# A nanobody against a Moraxella PIN domain protein

The target is a PIN domain-containing protein from Moraxella, and the sequence used here may be a single domain of it. The site is a largely helical surface with an adjoining loop, and the binder is a nanobody (VHH). All structures and outcomes described here are computed predictions, and none has been measured.

Target sequence: MKTISIDTNILARYFLGDDIDQQEMALQLLSNYQCFVPITVILELAWVLQSYDKSKLSVIESILILSKLPTIILEHKQAVISAMRWAIEGMDIADAIHLAIAKQYDYLPLSSFDKRFINKSKSIDNAPICQTVKSLIEQ

Starting nanobody: EVQLVESGGGQVETGGSLRLSCQASGSTSDILGMAWFRQRPGKEREFVATIIISLGFITYGSSVKGRFTISRDNAKSTVYLQMNSLKPEDTAVYYCYAGLKFSDSWGQGTQVTVSS

Predicted complex (target, then binder):
Amino acid sequence: MKTISIDTNILARYFLGDDIDQQEMALQLLSNYQCFVPITVILELAWVLQSYDKSKLSVIESILILSKLPTIILEHKQAVISAMRWAIEGMDIADAIHLAIAKQYDYLPLSSFDKRFINKSKSIDNAPICQTVKSLIEQ
Amino acid sequence: EVQLVESGGGQVETGGSLRLSCQASGSTSDILGMAWFRQRPGKEREFVATIIISLGFITYGSSVKGRFTISRDNAKSTVYLQMNSLKPEDTAVYYCYAGLKFSDSWGQGTQVTVSS
């Protein structure tokens, strides 16, 4: 089975069903090809689904469904799954993806000005370390 | 967690039919999707059919589309694979798969043999 890459629009049609013909074509594509999904597409998909009034839990489940589809190849699959675990615990989905990628390369702590992100990462068991810029530039 | 038990495998002549069953037990409400895979002699494991529980979407491998049908009985936590118009190349060990949010579960497999 040939491996191709797919963009956000294909996955949006698959999950939303707002264009029945394009949804059917997306289903046929997933049946006939191994479909690579870049991490940037996962990030964009999360934003697109939220813009269609999907709840945060619904968005998380959609991304987890992708991780279980046999013809989907997720870039950094294990990082994406870890990010969804933290997102269920209250972390913003984009923040969780950023943090999971940083952890995958062991380039920690993740530096941020966003106190909510830092506080959330500290409150979640086994989440990677985030720190403020000020904390890092002071001793 | 989830345990999967396949049944219904066996030997059949070309053009015949078989129906495989996969009964799930344990935390079955956590299942996002179920699937059948097969491993033909000397080949890698390949997907046969997938069903996404929440969406009801079904996907078939191109080699079985039109001949095989996946279905599910929610009340019994059971997934079926109806295999019609069987060919010798369908000879394989068939595995049931369940995808949960943060884990995967596999059955032990059931042998299907299609003779000429």

Residues are numbered sequentially along each chain, without an antibody numbering scheme. In the starting model, CDR1 and CDR3 meet the target helix bearing L64 and K68, and CDR3 also reaches target I81, M84, R85 and I88. CDR2 extends toward target Y14, F15, L27 and S31, while the framework covers the target loop at P70 and T71. Each design is made from, and compared with, the best one so far, called the reference.

## CDR1 and CDR3 along the helix bearing target K68

In the L32Y variant, predicted recognition of the target is far poorer than in the reference. Binder L32, in CDR1, rests against target L64, whereas the tyrosine design cannot be placed with confidence. The larger, polar-tipped ring may not fit here, and leucine stays.

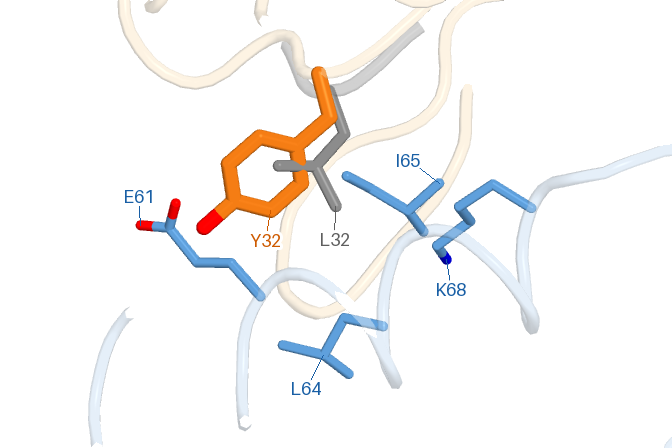
L32Y laid onto the earlier design's pose, with the old side chain gray, the new one orange, and target E61, L64, I65 and K68 blue. Only one of the repeated predictions is pictured each time, with dashes for its possible hydrogen bonds; the text goes by what most predictions agree on, which may be fewer bonds.

D104E is predicted to make the binder stick much less tightly. Binder D104, in CDR3, forms a salt bridge with target K68. Glutamate keeps the charge, yet no reliable pose emerges, which suggests that its extra methylene misplaces the carboxylate.

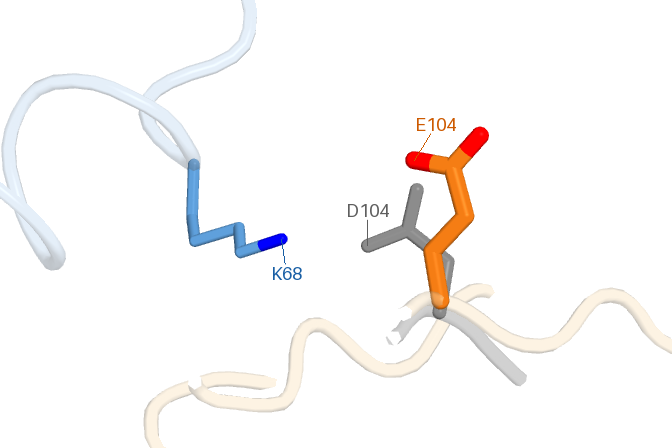
D104E beside target K68.

The binder with L100K is a far weaker predicted hit than the reference. Binder L100, also in CDR3, hydrogen-bonds to target K68 through its backbone, and the lysine design has no dependable pose. Lysine could offer the same backbone bond, so the cause may be a changed loop shape or an added positive charge in the region of target K68.

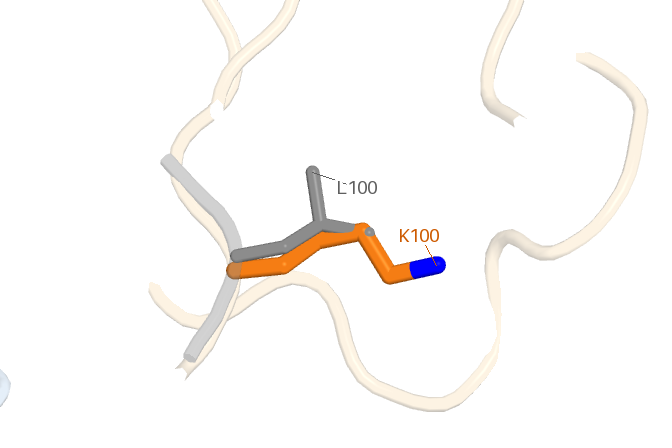
L100K laid onto the earlier design's pose, with no target residue close enough to be drawn.

Modelled binding improves after K101Y, and this design becomes the reference. At this CDR3 position, lysine only leans on target L64. Tyrosine keeps that contact, reaches target I88 and hydrogen-bonds to target E61, which binder L32 now touches too. A ring tipped with a hydroxyl plausibly suits a patch where hydrophobic side chains border a carboxylate.

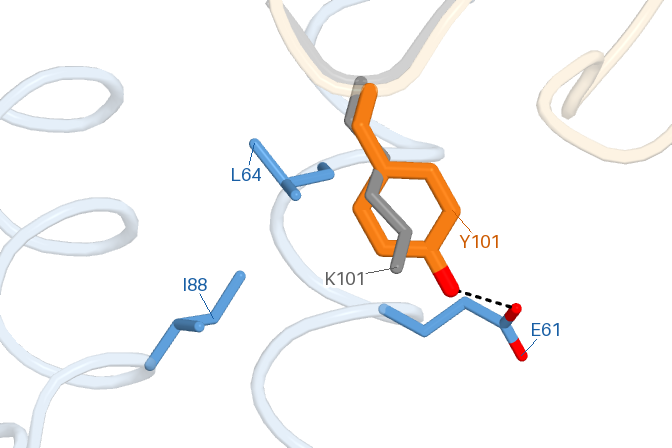
K101Y with target E61, L64 and I88.

In the G33A variant, predicted recognition is improved over the reference, and the replacement is carried forward. This CDR1 glycine has no persistent target contact, and alanine only grazes target K68. The contacts explain little, although alanine may steady the loop by restricting its backbone.

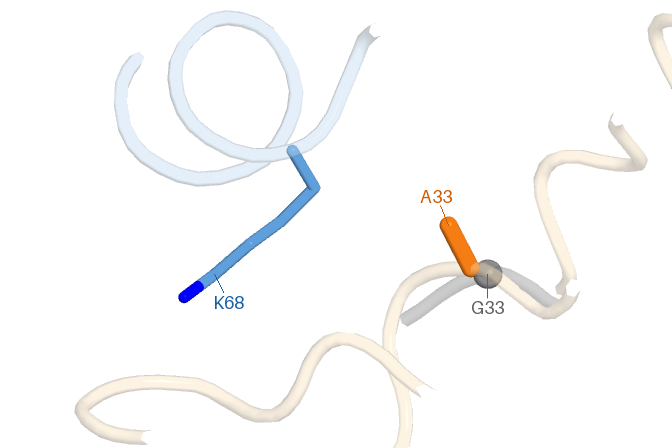
G33A near target K68.

## CDR2 against target Y14 and F15

Put simply, F57M is expected to leave the binder sticking about as before. Binder F57 lies against target Y14 and L27. Methionine keeps both and adds target Q23, while the backbone hydrogen bond from binder S103 to target K68 disappears. A flexible hydrophobic chain seems able to stand in for the ring, but the reference is unchanged.

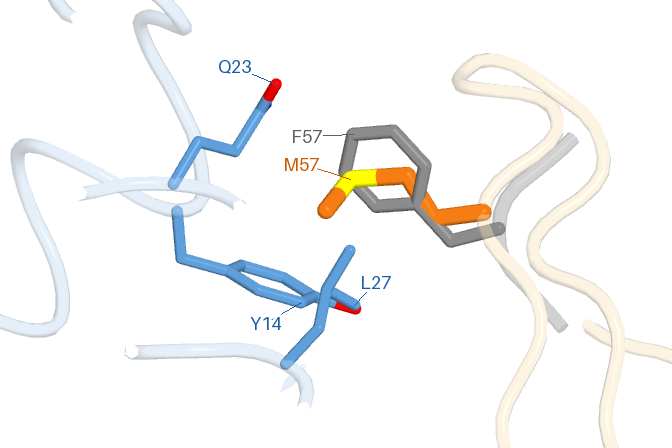
F57M with target Y14, Q23 and L27.

The binder with L55S is a predicted hit comparable to the reference and is not adopted. Serine gives up leucine's contact with target F15, and binder S103 again loses its bond to target K68. Neither interaction appears essential in this setting.

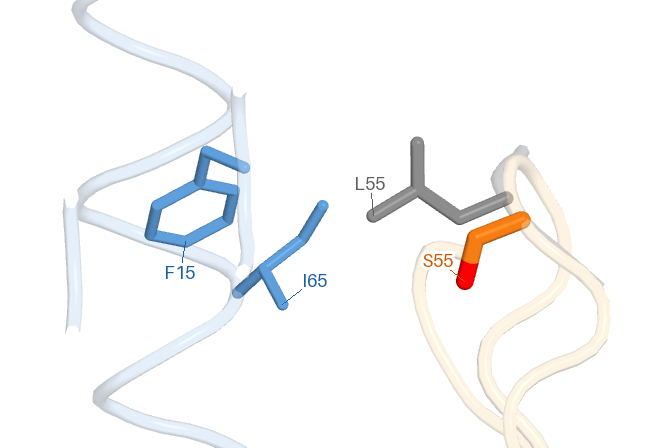
L55S with target F15 and I65.

## The surface from target E61 to L69

Computed binding deteriorates after Y101E. Glutamate still touches target L64 but loses the hydrogen bond to target E61 and the contact with target I88. Binder L32 also parts from target I65, and binder S103 from target K68. Loss of the phenol ring is a likely cause, perhaps aggravated by repulsion from target E61.

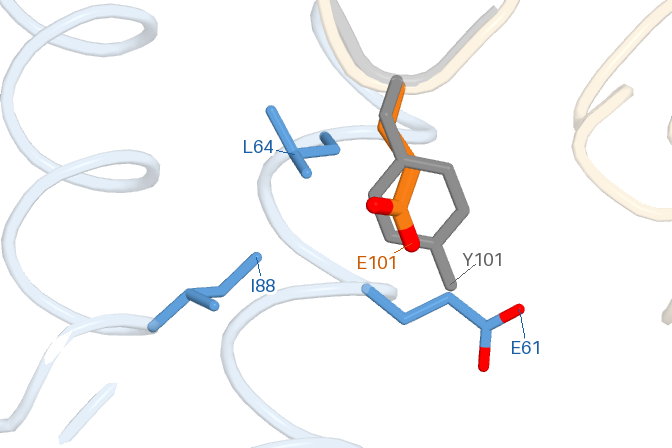
Y101E with target E61, L64 and I88.

In the L32G variant, predicted recognition is far poorer. In the current reference, binder L32 nestles against target E61, L64 and I65, and removing its side chain leaves the pose uncertain. Taken with L32Y, this suggests a space suited to a medium-sized aliphatic group.

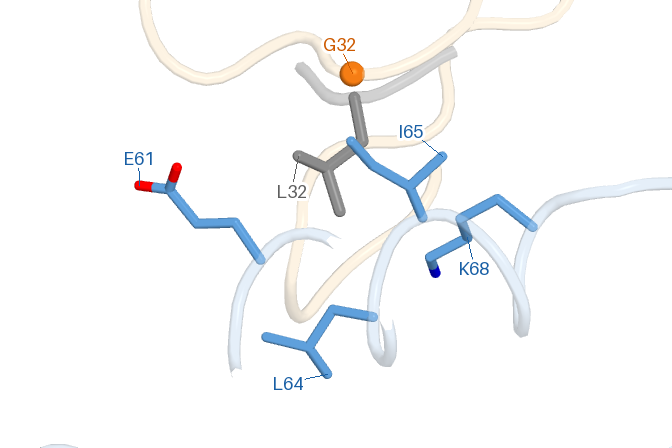
L32G with target E61, L64, I65 and K68.

G99W is predicted to make the binder hold the target much less tightly. The CDR3 glycine only brushes target K68, whereas tryptophan presses on target K68 and L69, and binder F102 gains a backbone hydrogen bond to target R85. However, binder L32 loses target L64 and I65, and binder F47 loses target T71. The indole probably acts as a wedge, making its own contacts at the expense of established ones.

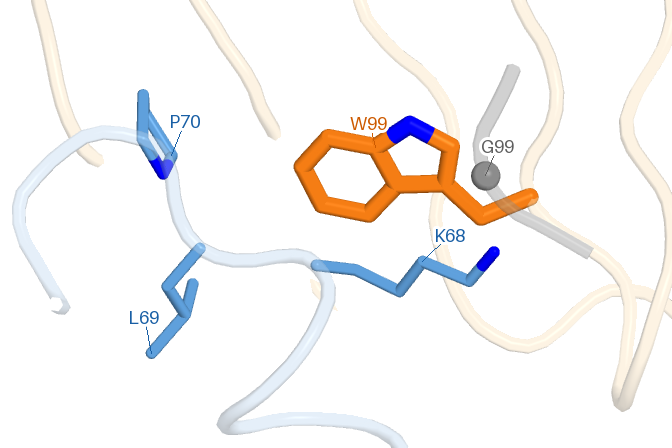
G99W with target K68, L69 and P70.

## CDR2 and the helix bearing target L27

The binder with F57I is a stronger predicted hit and becomes the reference. Isoleucine keeps target Y14 but releases target L27, and the surrounding contacts reorganize. Binder T59 moves from target S31 to L30, the backbone of binder Y60 hydrogen-bonds to target S31, and binder K65 forms a salt bridge with target E24. Binder T50 and I52 lose target P70 and L69, respectively. The smaller, branched side chain may let this flank settle more favorably.

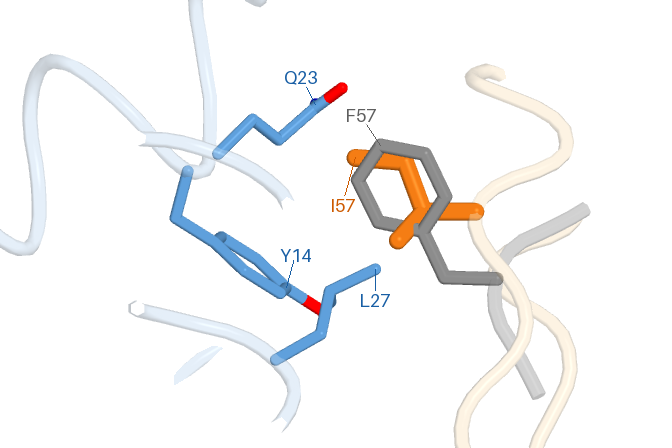
F57I with target Y14, Q23 and L27.

Modelled binding remains comparable after I57L, so isoleucine stays. Leucine touches target L27 as well as Y14, and binder T50, I52 and T59 regain target P70, L69 and S31, respectively. The salt bridge to target E24 is lost. The two branched side chains seem to support different arrangements of similar merit.

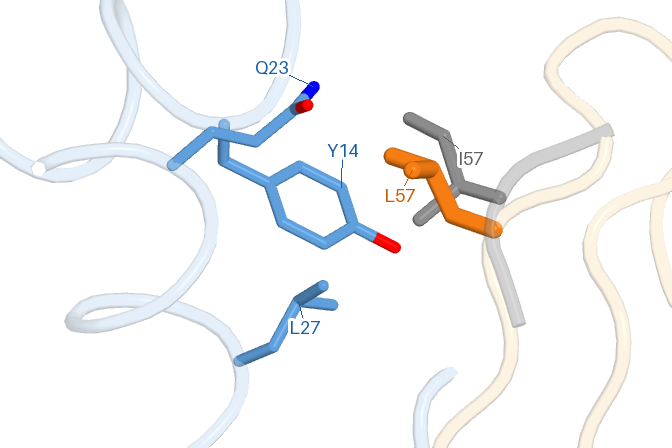
I57L with target Y14, Q23 and L27.

## CDR3 between target L64 and I88

In the Y101I variant, predicted recognition is poorer than in the reference. Isoleucine merely skims target L64 and K68, losing tyrosine's hold on target E61 and I88. Binder I52 gains target L69 and binder S54 hydrogen-bonds to target E61, without making up the difference. Hydrophobicity alone appears insufficient, since tyrosine outperforms lysine, glutamate and isoleucine alike.

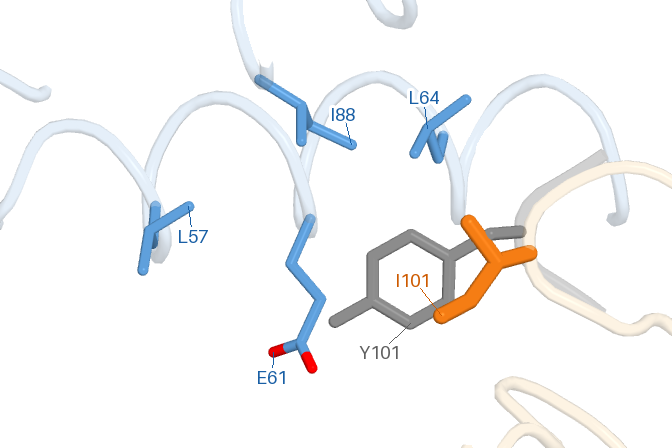
Y101I with target L57, E61, L64 and I88.

F102W is expected to leave the binder sticking much as before, and phenylalanine is retained. Both rings lie against target L64, I81, M84, R85 and I88. This mostly hydrophobic patch seems to have room for the larger ring without rewarding it.

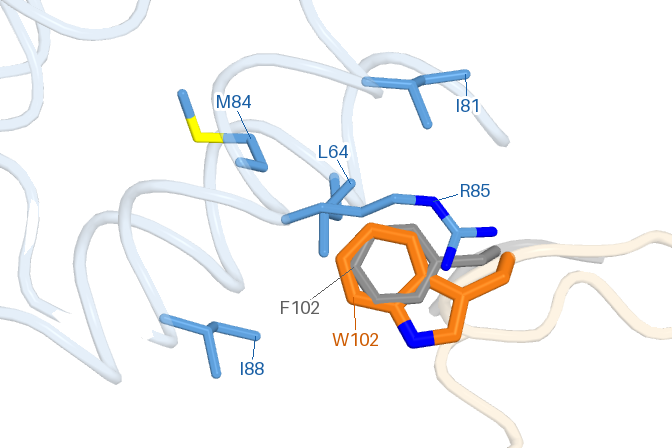
F102W with target L64, I81, M84, R85 and I88.

The binder with F102R is a far weaker predicted hit. All of the ring's packing disappears, and arginine makes only a backbone hydrogen bond to target R85. A charged group is probably costly to bury among these nonpolar residues, especially beside a target arginine.

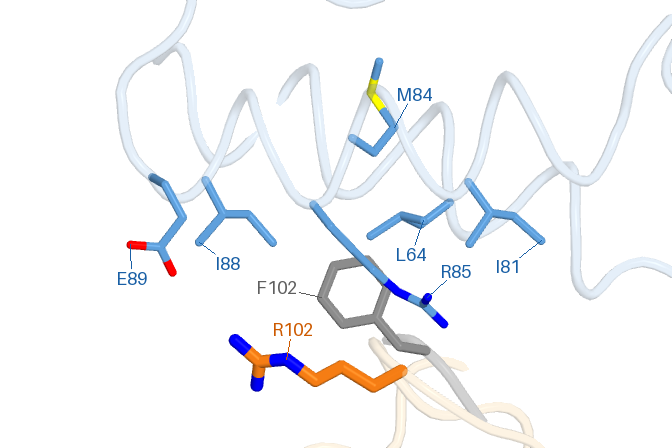
F102R with target L64, I81, M84, R85, I88 and E89.

## CDR2 near target S31 and F15

Computed binding deteriorates after T59F. Binder T59 touches target L30, whereas phenylalanine meets target S31 and L69. Binder I57 gains target L27, but binder F47 loses target T71 and binder K65 loses its salt bridge to target E24. The ring may displace the neighboring framework.

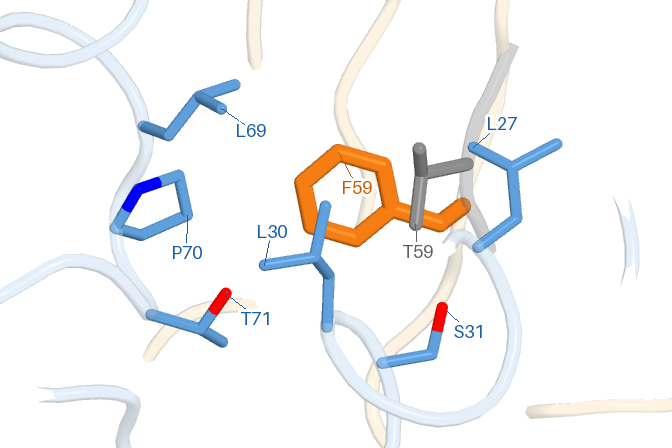
T59F with target L27, L30, S31, L69, P70 and T71.

In the L55H variant, predicted recognition is about equal to that of the reference, which stands. Histidine rests on target F15 as leucine does, and binder I52 picks up target L69. Together with L55S, this marks a tolerant position.

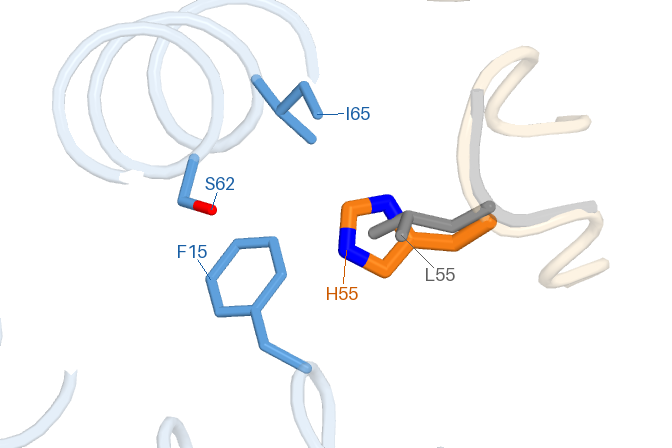
L55H with target F15, S62 and I65.

T59I is predicted to make the binder stick less tightly, so threonine stays. Isoleucine contacts target S31 in place of L30, and the salt bridge to target E24 disappears, as with T59F. I57L loses that bridge without penalty, so its loss is unlikely to be the whole explanation. Threonine's small size or its hydroxyl may matter as well.

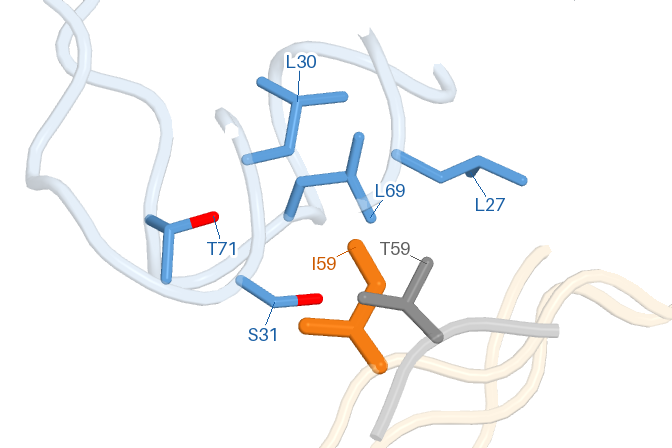
T59I with target L27, L30, S31, L69 and T71.

## The interface as a whole

The best design is G33A/F57I/K101Y. It is predicted to bind far better than the starting nanobody, and its interface is modelled with confidence.

Final nanobody: EVQLVESGGGQVETGGSLRLSCQASGSTSDILAMAWFRQRPGKEREFVATIIISLGIITYGSSVKGRFTISRDNAKSTVYLQMNSLKPEDTAVYYCYAGLYFSDSWGQGTQVTVSS

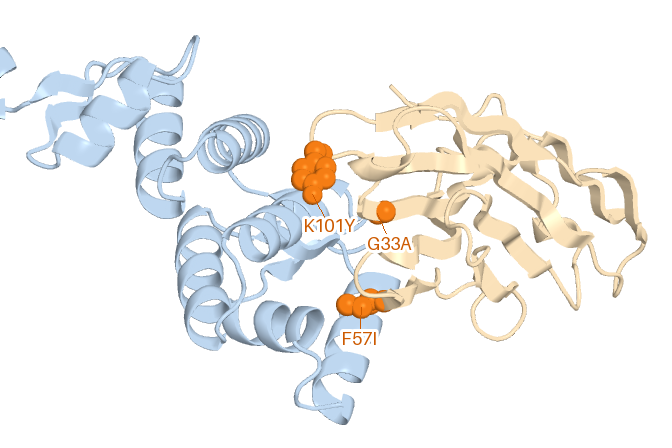
The final complex, with the target pale blue, the binder pale orange and the side chains of G33A/F57I/K101Y as orange spheres.

The predictions favor an aromatic pair in CDR3. Binder position 101 does best with tyrosine, which bonds to target E61 while covering target L64 and I88, and position 102 takes phenylalanine or tryptophan against the adjacent hydrophobic patch. Target K68 is held by the backbones of binder L100 and S103 and by aspartate at binder position 104. In CDR1, the models prefer leucine at 32 and alanine over glycine at 33.

On the other flank, they favor a branched aliphatic residue at binder position 57, against target Y14, and threonine at 59, while position 55 is permissive. Binder F37 and F47 cover the target loop, and binder Y60 and K65 add polar contacts, although no replacement tests these framework residues directly.

The changes the predictions advise against in the binder are a bulky ring at 99, larger hydrophobic residues at 59, tyrosine or glycine at 32, positive charge at 100 or 102, loss of the tyrosine at 101, and a longer acid at 104.